# Editing a helical minibinder against UvsY

A glycine set within a helix, leaving a gap among much larger side chains, is the most distinctive residue of this site on UvsY, a protein from Campanilevirus. Around it, leucines and isoleucines mix with positively charged lysines and arginines.

Target sequence: MSEQTEKAERMIRNEEPEHESIEDLMDFCEGLLDIEPAQSGNLDQLALDQTRHYHKIQRKYIFEGRYLGWALRRQAGIKLLRRKYYLGVLPPKVYASEPLNPMPAKSEINEYLKGDHMMLIIDEIVENAEQRVKYLEQALQRVRDRGYDIKNAIEWRKVVEG

Starting binder, 63 residues: MFENMSADELIDYFLENPDFNSPLQLLEYVVVFGGYPFDDDDPDDFDQDFLDEIIDRFDEAQR

Here is the predicted structure of the unmutated complex.
């Protein structure tokens, strides 16, 4: 790994908001969602817990959405800066200090961006953030689905007992 | 870290950083740190006055 790539990674990572690992996030959500209504001895308590479990997951969803927003704003700025660099349109003193040899043709610039050291880092951060948000959307849907399962379990008990 | 710092404040902050030696690195730090220098009238482009100021201040700091 080049010294320039290591500097770019440190620069981006140092400004990254703190957030929990995907493993901790999954463990948290699984801990809330492992209760099956048909096997519960206390359907009333599980029904009361639905709103609380939804809000706990929703809180993480909001935080991860803010993290994704941070990542997307950085991606846009980094892409614009790196694109201008490869186009040769930044102020001349930029190229005096960090020469671009060879200068890419306009048709090659997207290929240069795909291999750009800053773009590779921020693109990965965005992709990982998108995966976290998608996971939490699915976890919220599982809480909603469990609400229907609880309702069905209650109605079944009324039929059997009644 | 996403405070509304002036160009002077950003430049002063980054020029105190010992790992920092080029106008391109200053621009990269500002973009990563603040995420802003987009032109208000053209959101697909940087604020040109901000770019010019960064370069001028970097040159002055090198003296």
């Amino acid at each position: 790994m080049s010294e320039q790539t290591e500097k770019a990674e440190r620069m981006i990572r140092n400004e990254e908001p703190e957030h929990e690992s995907i493993e901790d996030l999954m463990d948290f959500c699984e801990g809330l969602l492992d209760i099956e209504p048909a096997q519960s001895g206390n359907l009333d308590q599980l029904a009361l817990d639905q709103t609380r479990h939804y809000h706990k997951i929703q809180r993480k969803y909001i935080f991860e959405g803010r993290y994704l927003g941070w990542a997307l704003r950085r991606q846009a700025g980094i892409k614009l800066l790196r694109r201008k660099y490869y186009l040769g349109v930044l102020p001349p003193k930029v190229y005096a200090s960090e020469p671009l040899n060879p200068m890419p043709a306009k048709s090659e610039i997207n290929e240069y961006l795909k291999g750009d050291h800053m773009m590779l880092i921020i693109d990965e951060i965005v992709e990982n953030a998108e995966q976290r948000v998608k996971y939490l959307e699915q976890a919220l849907q599982r809480v909603r689905d469990r609400g229907y399962d609880i309702k069905n379990a209650i109605e079944w008990r009324k039929v059997v007992e009644g | 870290m996403f405070e509304n710092m002036s160009a002077d404040e950003l430049i002063d902050y980054f020029l105190e950083n010992p790992d920092f030696n080029s106008p391109l690195q200053l621009l990269e730090y500002v973009v990563v740190f603040g995420g802003y220098p987009f032109d208000d009238d053209d959101p697909d482009d940087f604020d040109q006055d901000f770019l010019d100021e960064i370069i001028d201040r970097f040159d002055e700091a090198q003296r």

The structures here are computed rather than measured, as is every verdict on whether an edit strengthens binding, weakens it or leaves it alone.

In the starting model, the binder lays its second helix across the site, with Val31 against the target's Gly77. Its loops and third helix reach the surrounding surface. Each mutant is made from the best design so far and compared with it.

## 1. Positions 31 and 38

With glutamate in place of the binder's Val31 and leucine in place of Phe38, the mutant ranks far worse. Val31 rests on the target's Gly77, Ile78 and Leu81, and loop residue Phe38 on its Leu80. The mutant has no reliable modelled pose. Burying a charge on that nonpolar patch is a plausible cause, but the two edits cannot be separated. Neither is kept.

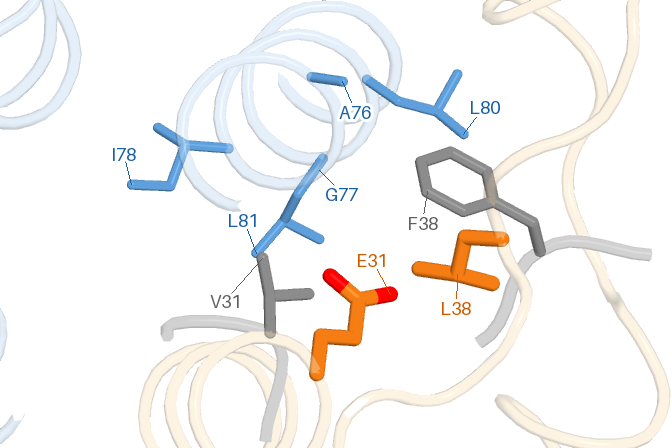
Glutamate 31 and leucine 38, overlaid on the earlier pose near the target's Gly77, Ile78, Leu80 and Leu81, with old side chains gray, new ones orange and target residues blue. Here and below, any dashes link polar atoms that lie close in one sampled model; a bond that most other predictions lack is treated as absent in the text.

## 2. Position 32

Isoleucine in place of Val32 is expected to enhance affinity. Both side chains, on the binder's second helix, touch the target's Met11, Ile12, Glu15 and Ile78, and the backbone hydrogen bond to its Arg74 survives. Since the partners are unchanged, the extra carbon may simply fill the space more fully. This becomes the best design so far.

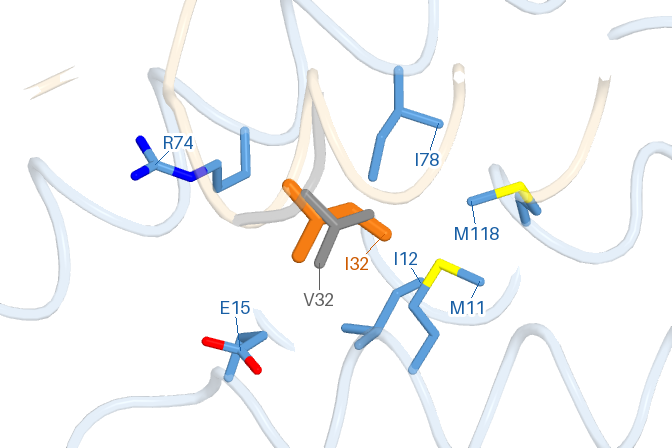
Isoleucine in place of Val32, beside the target's Met11, Ile12, Glu15, Arg74 and Ile78.

## 3. Positions 27 and 36

Aspartate in place of Leu27, together with lysine in place of Tyr36, ranks far worse. The binder's Leu27 lies against the target's Leu81 and Leu90, while Tyr36, in a loop, has no consistent partner. The mutant cannot be placed with confidence. Putting a charge against two leucines looks the likelier problem, though lysine may contribute, and both edits are dropped.

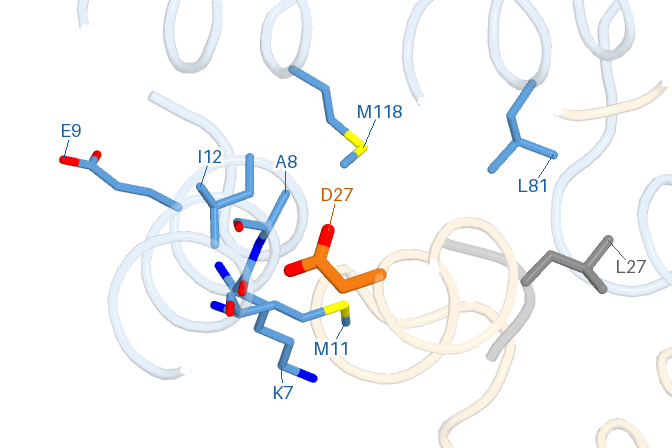
Aspartate in place of Leu27, overlaid on the earlier pose, with target residues including Met11, Leu81 and Met118.

## 4. Position 33

Histidine in place of Phe33 leaves predicted binding about the same. At this second-helix position, phenylalanine leans on the target's Glu15, whereas histidine touches its Asn14 and hydrogen bonds to the backbone of its Met11. Elsewhere, the binder's Phe2 gains packing while Leu27 and Ile55 lose some. These changes may cancel out, and Phe33 stays.

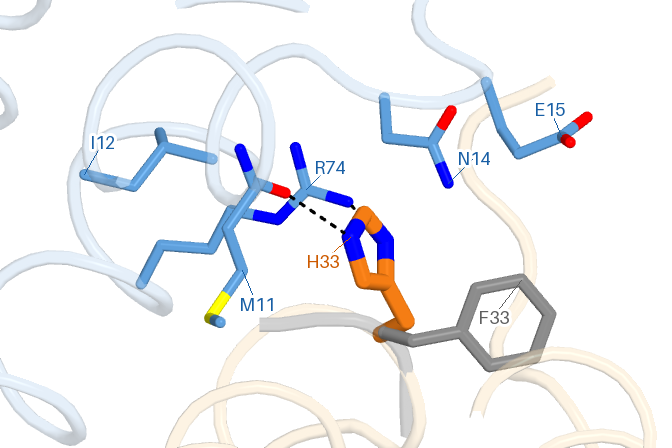
Histidine in place of Phe33, near the target's Met11, Asn14 and Glu15.

## 5. Positions 17 and 29

Alanine in place of Asn17 and valine in place of Tyr29 are expected to reduce affinity sharply. The binder's Asn17, in a loop, only grazes the target's Asn14, but Tyr29 on the second helix covers its Met11. No dependable pose emerges for the mutant. Valine may be too short to replace the ring, although either edit could be responsible. Both are discarded.

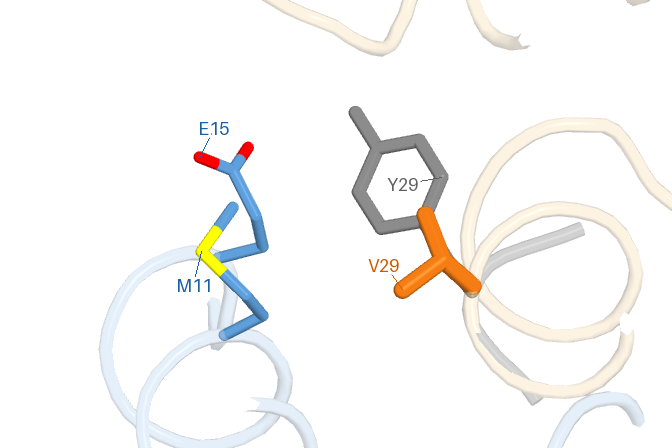
Valine in place of Tyr29, with the target's Met11 and Glu15.

## 6. Positions 22 and 25

The mutant with tyrosine in place of Ser22 and tryptophan in place of Gln25 ranks far worse. The binder's Ser22, just before the second helix, hydrogen bonds to the target's Glu98. Gln25 hydrogen bonds to the target's Gln4 and touches its Met11. Two large rings may crowd these polar positions, but with the mutant's placement uncertain, that is a guess. Neither edit goes forward.

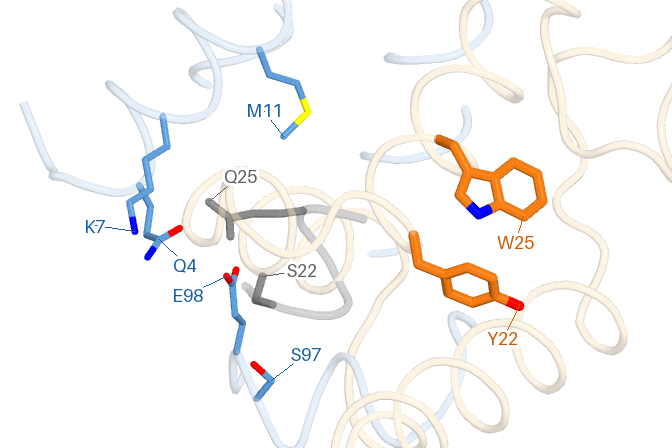
Tyrosine 22 and tryptophan 25, overlaid on the earlier pose near the target's Gln4, Lys7, Met11 and Glu98.

## 7. Positions 35 and 36

Proline in place of Gly35 and aspartate in place of Tyr36 give a mutant predicted to bind more tightly. Neither loop position holds a steady contact before or after, so direct contacts do not explain the gain. Proline may stiffen the loop, and aspartate may suit the target's nearby arginines.

Farther away, the binder's Met1 and Phe2 pick up the target's Phe63, and Phe2 also reaches its Pro17, while Leu27 and Ile32 each lose a partner. Both edits join the best design so far.

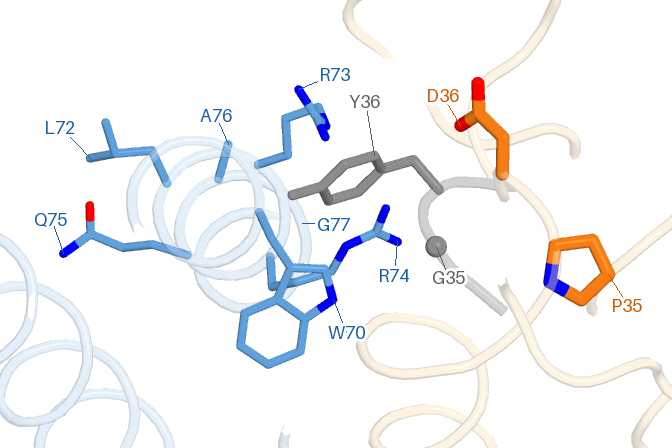
Proline 35 and aspartate 36, near the target's Trp70, Arg73 and Arg74.

## 8. Positions 25 and 46

Glutamate in place of Gln25, with leucine in place of Phe46, ranks about level. The binder's Gln25 only brushes the target in this background, whereas glutamate forms a salt bridge with the target's Lys7. At loop position 46, leucine keeps the target's Leu80, Leu81 and Lys84 but no longer reaches Gly77. The hydrogen bond from the binder's Ser22 also goes. Gains and losses may balance, and the pair is not adopted.

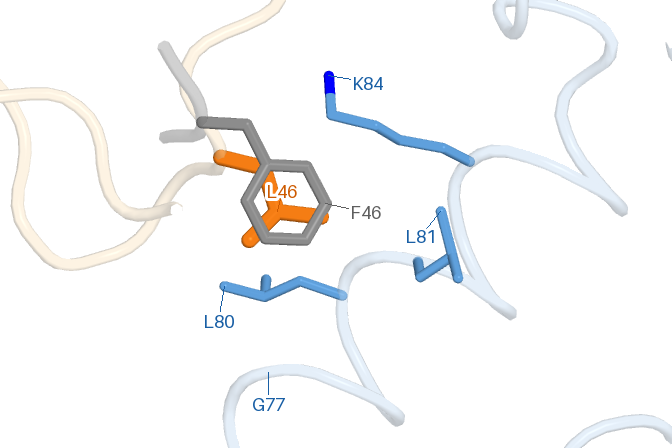
Leucine in place of Phe46, beside the target's Gly77, Leu80, Leu81 and Lys84.

## 9. Positions 46 and 59

Pairing leucine in place of Phe46 with glutamate in place of Asp59 makes little difference to predicted affinity. Leucine again gives up the target's Gly77. On the binder's third helix, either acid at position 59 packs against the target's Lys93 and forms a salt bridge with it. The edits could both be neutral or could offset each other, and the best design so far is unchanged.

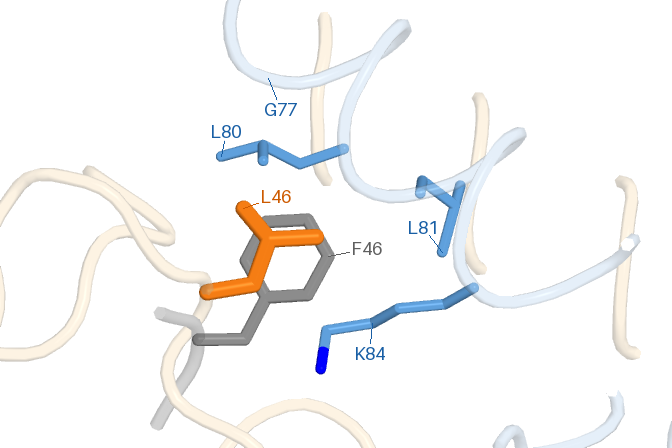
Leucine in place of Phe46 in this mutant, with the target's Gly77, Leu80, Leu81 and Lys84.

## 10. Positions 19 and 33

With glutamate in place of Asp19 and isoleucine in place of Phe33, the mutant ranks better. Both acids at the binder's loop position 19 pair with the target's Arg10. Phe33 by now touches the target's Ile12, Glu15, Glu16 and Trp70, of which isoleucine keeps only Glu15.

The second helix appears to resettle: the binder's Gln25 and Ile32 gain the target's Met11, while Glu28 and Ile32 lose its Ile78. This comparison cannot assign the credit, and both edits are carried forward.

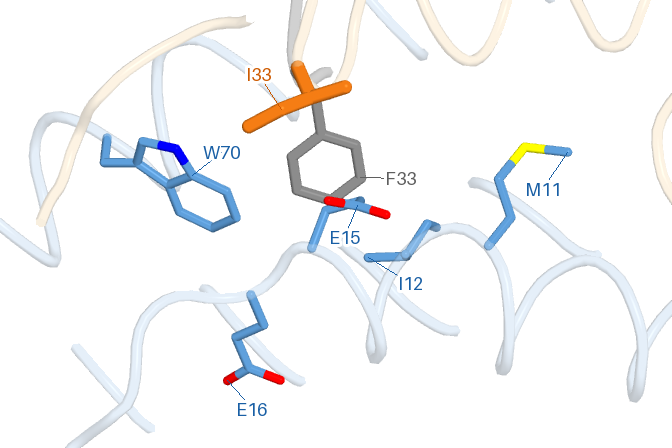
Isoleucine in place of Phe33, among the target's Ile12, Glu15, Glu16 and Trp70.

## 11. Position 24

Valine in place of Leu24 is predicted to weaken binding. Leucine, near the start of the binder's second helix, spans the target's Tyr85, Val94 and Glu98, and the shorter valine misses Tyr85. The binder's Glu19 and Asp36 also lose salt bridges to the target's Arg10 and Arg73, respectively. Leucine's reach seems to help seat the helix, and it is retained.

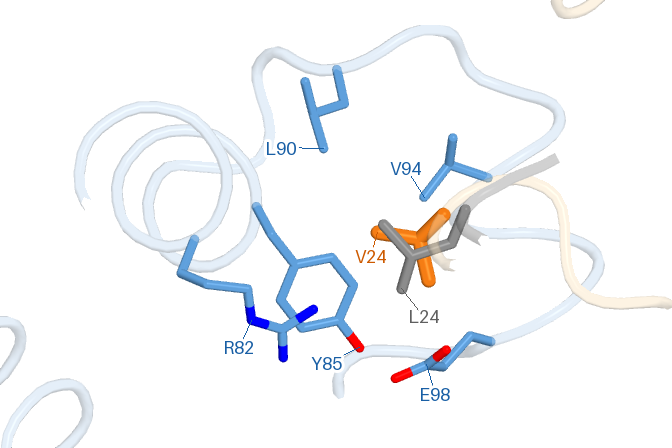
Valine in place of Leu24, near the target's Tyr85, Val94 and Glu98.

## 12. Position 59

On its own, glutamate in place of Asp59 ranks better. Aspartate here forms only a salt bridge with the target's Lys93. The longer glutamate keeps that bridge and also packs along the lysine, and the binder's Asp56 adds a second bridge.

The level result of mutant 9 may therefore have hidden a cost of leucine 46, though the background has changed since. Glu59 enters the best design so far.

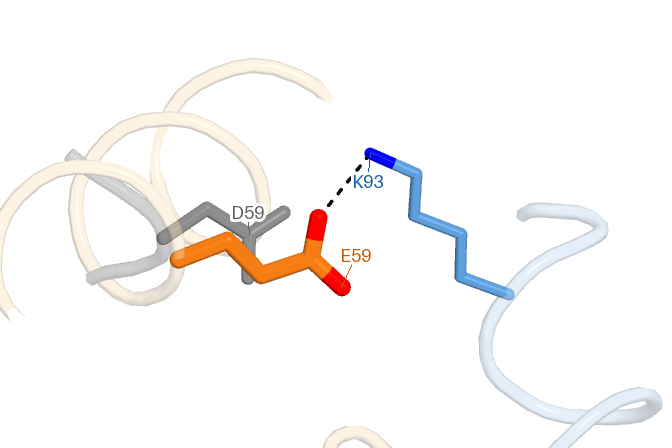
Glutamate in place of Asp59, beside the target's Lys93.

## 13. Position 25

Glutamate in place of Gln25, now alone, is expected to reduce affinity. It keeps the contact with the target's Met11 and adds a salt bridge to its Lys7. However, the binder's Tyr13 loses the target's Glu15, and Phe46 loses its Gly77. As in mutant 8, the new bridge brings no net benefit, perhaps because it shifts the binder away from other contacts. Gln25 stays.

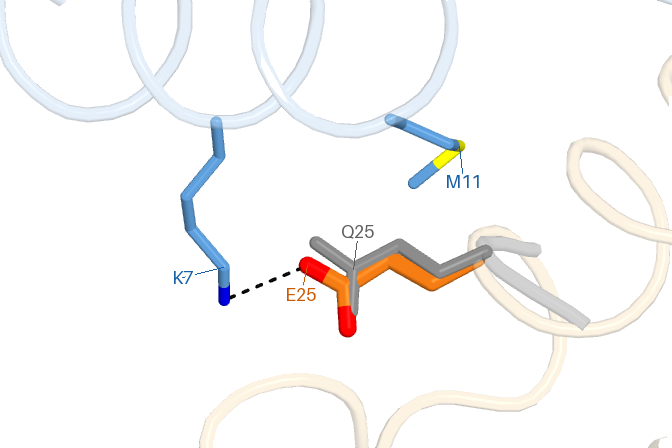
Glutamate in place of Gln25, with the target's Lys7 and Met11.

## 14. Position 19

Restoring aspartate in place of Glu19 ranks worse. The salt bridge to the target's Arg10 gives way to a backbone hydrogen bond with its Lys7, and the binder's Tyr13 and Glu28 lose contacts. Aspartate did reach Arg10 in an earlier background, so the extra length seems to matter in the present arrangement. Glu19 is kept, and it probably contributed to the gain in mutant 10.

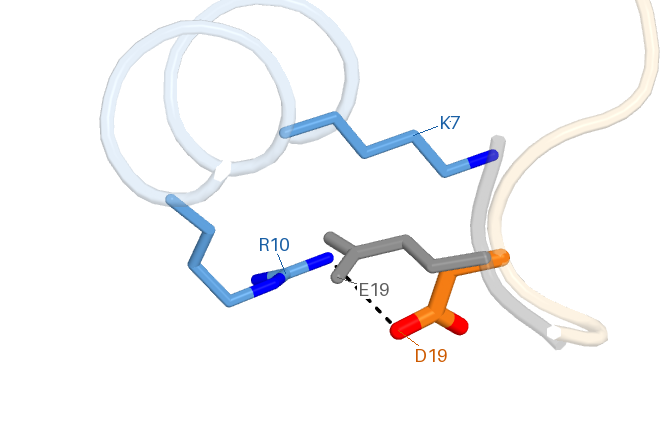
Aspartate in place of Glu19, near the target's Lys7 and Arg10.

## 15. Positions 13 and 31

Tryptophan in place of Tyr13, combined with leucine in place of Val31, is predicted to bind more weakly. Tyr13, on the binder's first helix, packs against the target's Glu15 and hydrogen bonds to it, whereas tryptophan merely skims its Asn14. Leucine keeps valine's partners, but the binder's Phe38 and Phe46 both lose the target's Gly77, and Phe38 loses its Leu80 too. Either edit could be costly, and both are set aside.

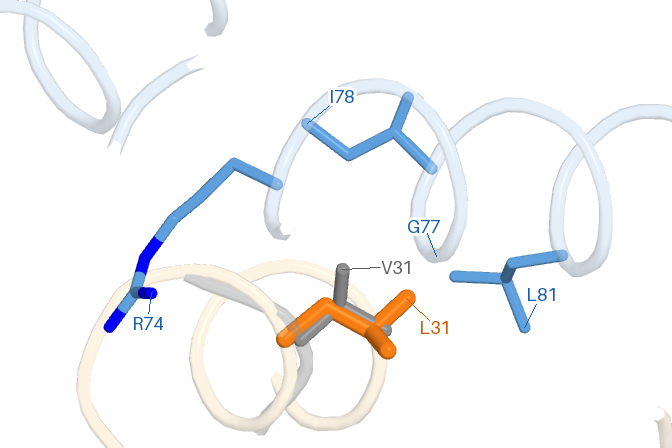
Leucine in place of Val31 in the double mutant, beside the target's Gly77, Ile78 and Leu81.

## 16. Position 31

Leucine in place of Val31 also ranks worse by itself. It still touches the target's Gly77, Ile78 and Leu81, yet the binder's Tyr13 comes away from the target's Glu15, and Tyr29 hydrogen bonds there instead. A larger side chain over the glycine may nudge the helix out of position. Tryptophan is thus not needed to explain the previous decline, and Val31 remains.

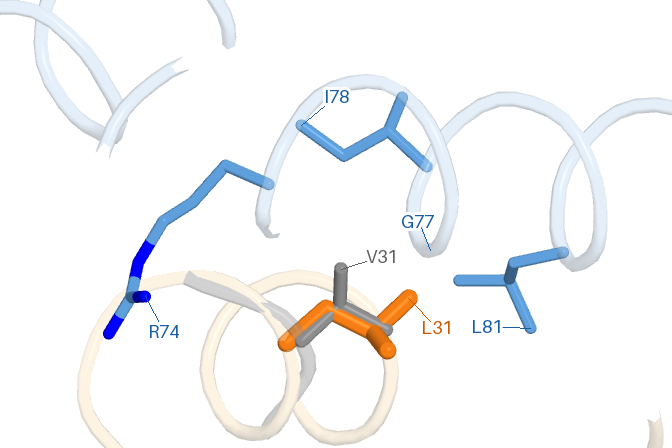
Leucine in place of Val31 as a single edit, with the target's Arg74, Gly77, Ile78 and Leu81.

## 17. Position 27

Predicted affinity falls with methionine in place of Leu27. Methionine keeps the target's Leu81 and extends to its Leu90. Meanwhile, the binder's Pro23, Val31 and Ile55 lose the target's Ser97, Leu81 and Pro91, respectively. The longer, more flexible chain may gain its contact at its neighbours' expense, so Leu27 is retained.

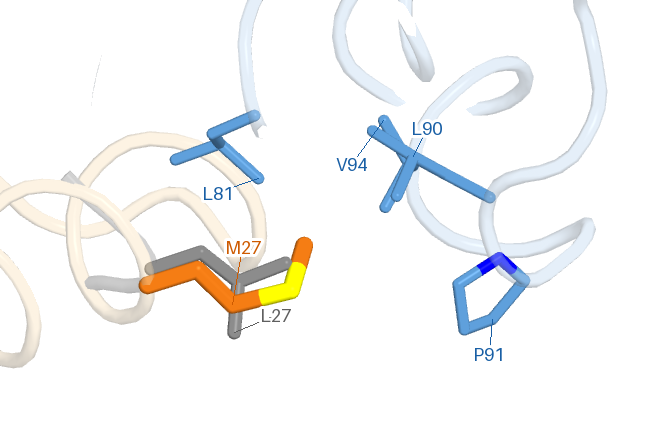
Methionine in place of Leu27, near the target's Leu81, Leu90, Pro91 and Val94.

## 18. Positions 23 and 31

Alanine in place of Pro23, along with isoleucine in place of Val31, ranks far worse. Proline, at the start of the binder's second helix, touches the target's Lys93, Val94 and Ser97, while alanine keeps only Val94. Isoleucine has the same partners as valine but, like leucine, may be too bulky. The two possible costs cannot be told apart, and neither edit is kept.

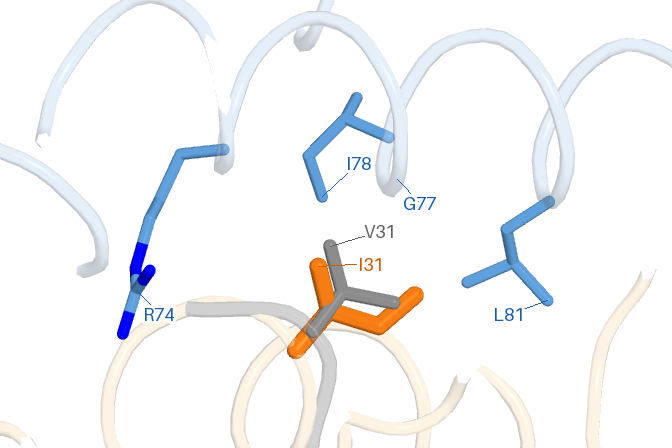
Isoleucine in place of Val31, beside the target's Gly77, Ile78 and Leu81.

## The final design

Mutant 12 is the best overall. It ranks far better than the start and has a confidently predicted interface. Its changes are Glu19, Ile32, Ile33, Pro35, Asp36 and Glu59.

Final sequence: MFENMSADELIDYFLENPEFNSPLQLLEYVVIIGPDPFDDDDPDDFDQDFLDEIIDRFEEAQR

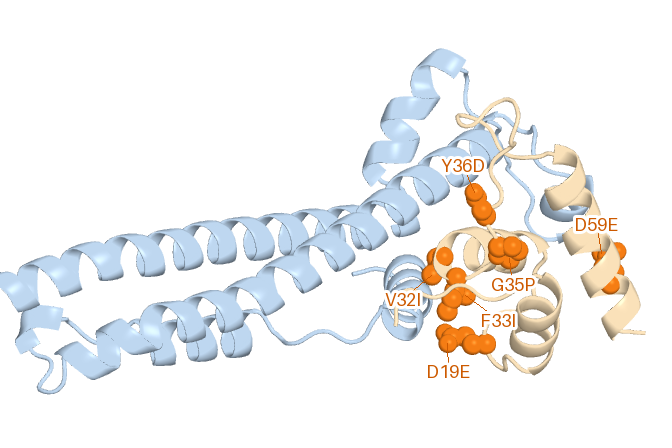
The final complex, with the target pale blue, the binder pale orange and the side chains that differ from the start as orange spheres.

## What this target wants from a binder

The predictions favor a closely fitted nonpolar face on the binder's second helix. Leu24 reaches the target's Tyr85, Leu27 meets its Leu81, Val31 sits over its Gly77, and Ile32 covers its Met11 and Ile12. Size matters in both directions: isoleucine outranks valine at 32, but valine outranks leucine at 31. Pro23 and Tyr29 are prudent to keep, though each was replaced only alongside another edit.

Around this core, the models place the binder's Phe2 against the target's Trp70, and Phe38 and Phe46 against its Leu80. They favor glutamates at binder positions 19 and 59, facing the target's Arg10 and Lys93, and the loop pair Pro35 and Asp36. Position 33 is more tolerant.

The predictions argue against shortening the binder's Leu24, lengthening Leu27 or enlarging Val31. Pairs of edits that put an acid at 27 or 31, or large rings at 22 and 25, fare especially poorly. An added contact is not enough in itself: glutamate at 25 and methionine at 27 each gain one and still rank worse, with other contacts lost around them.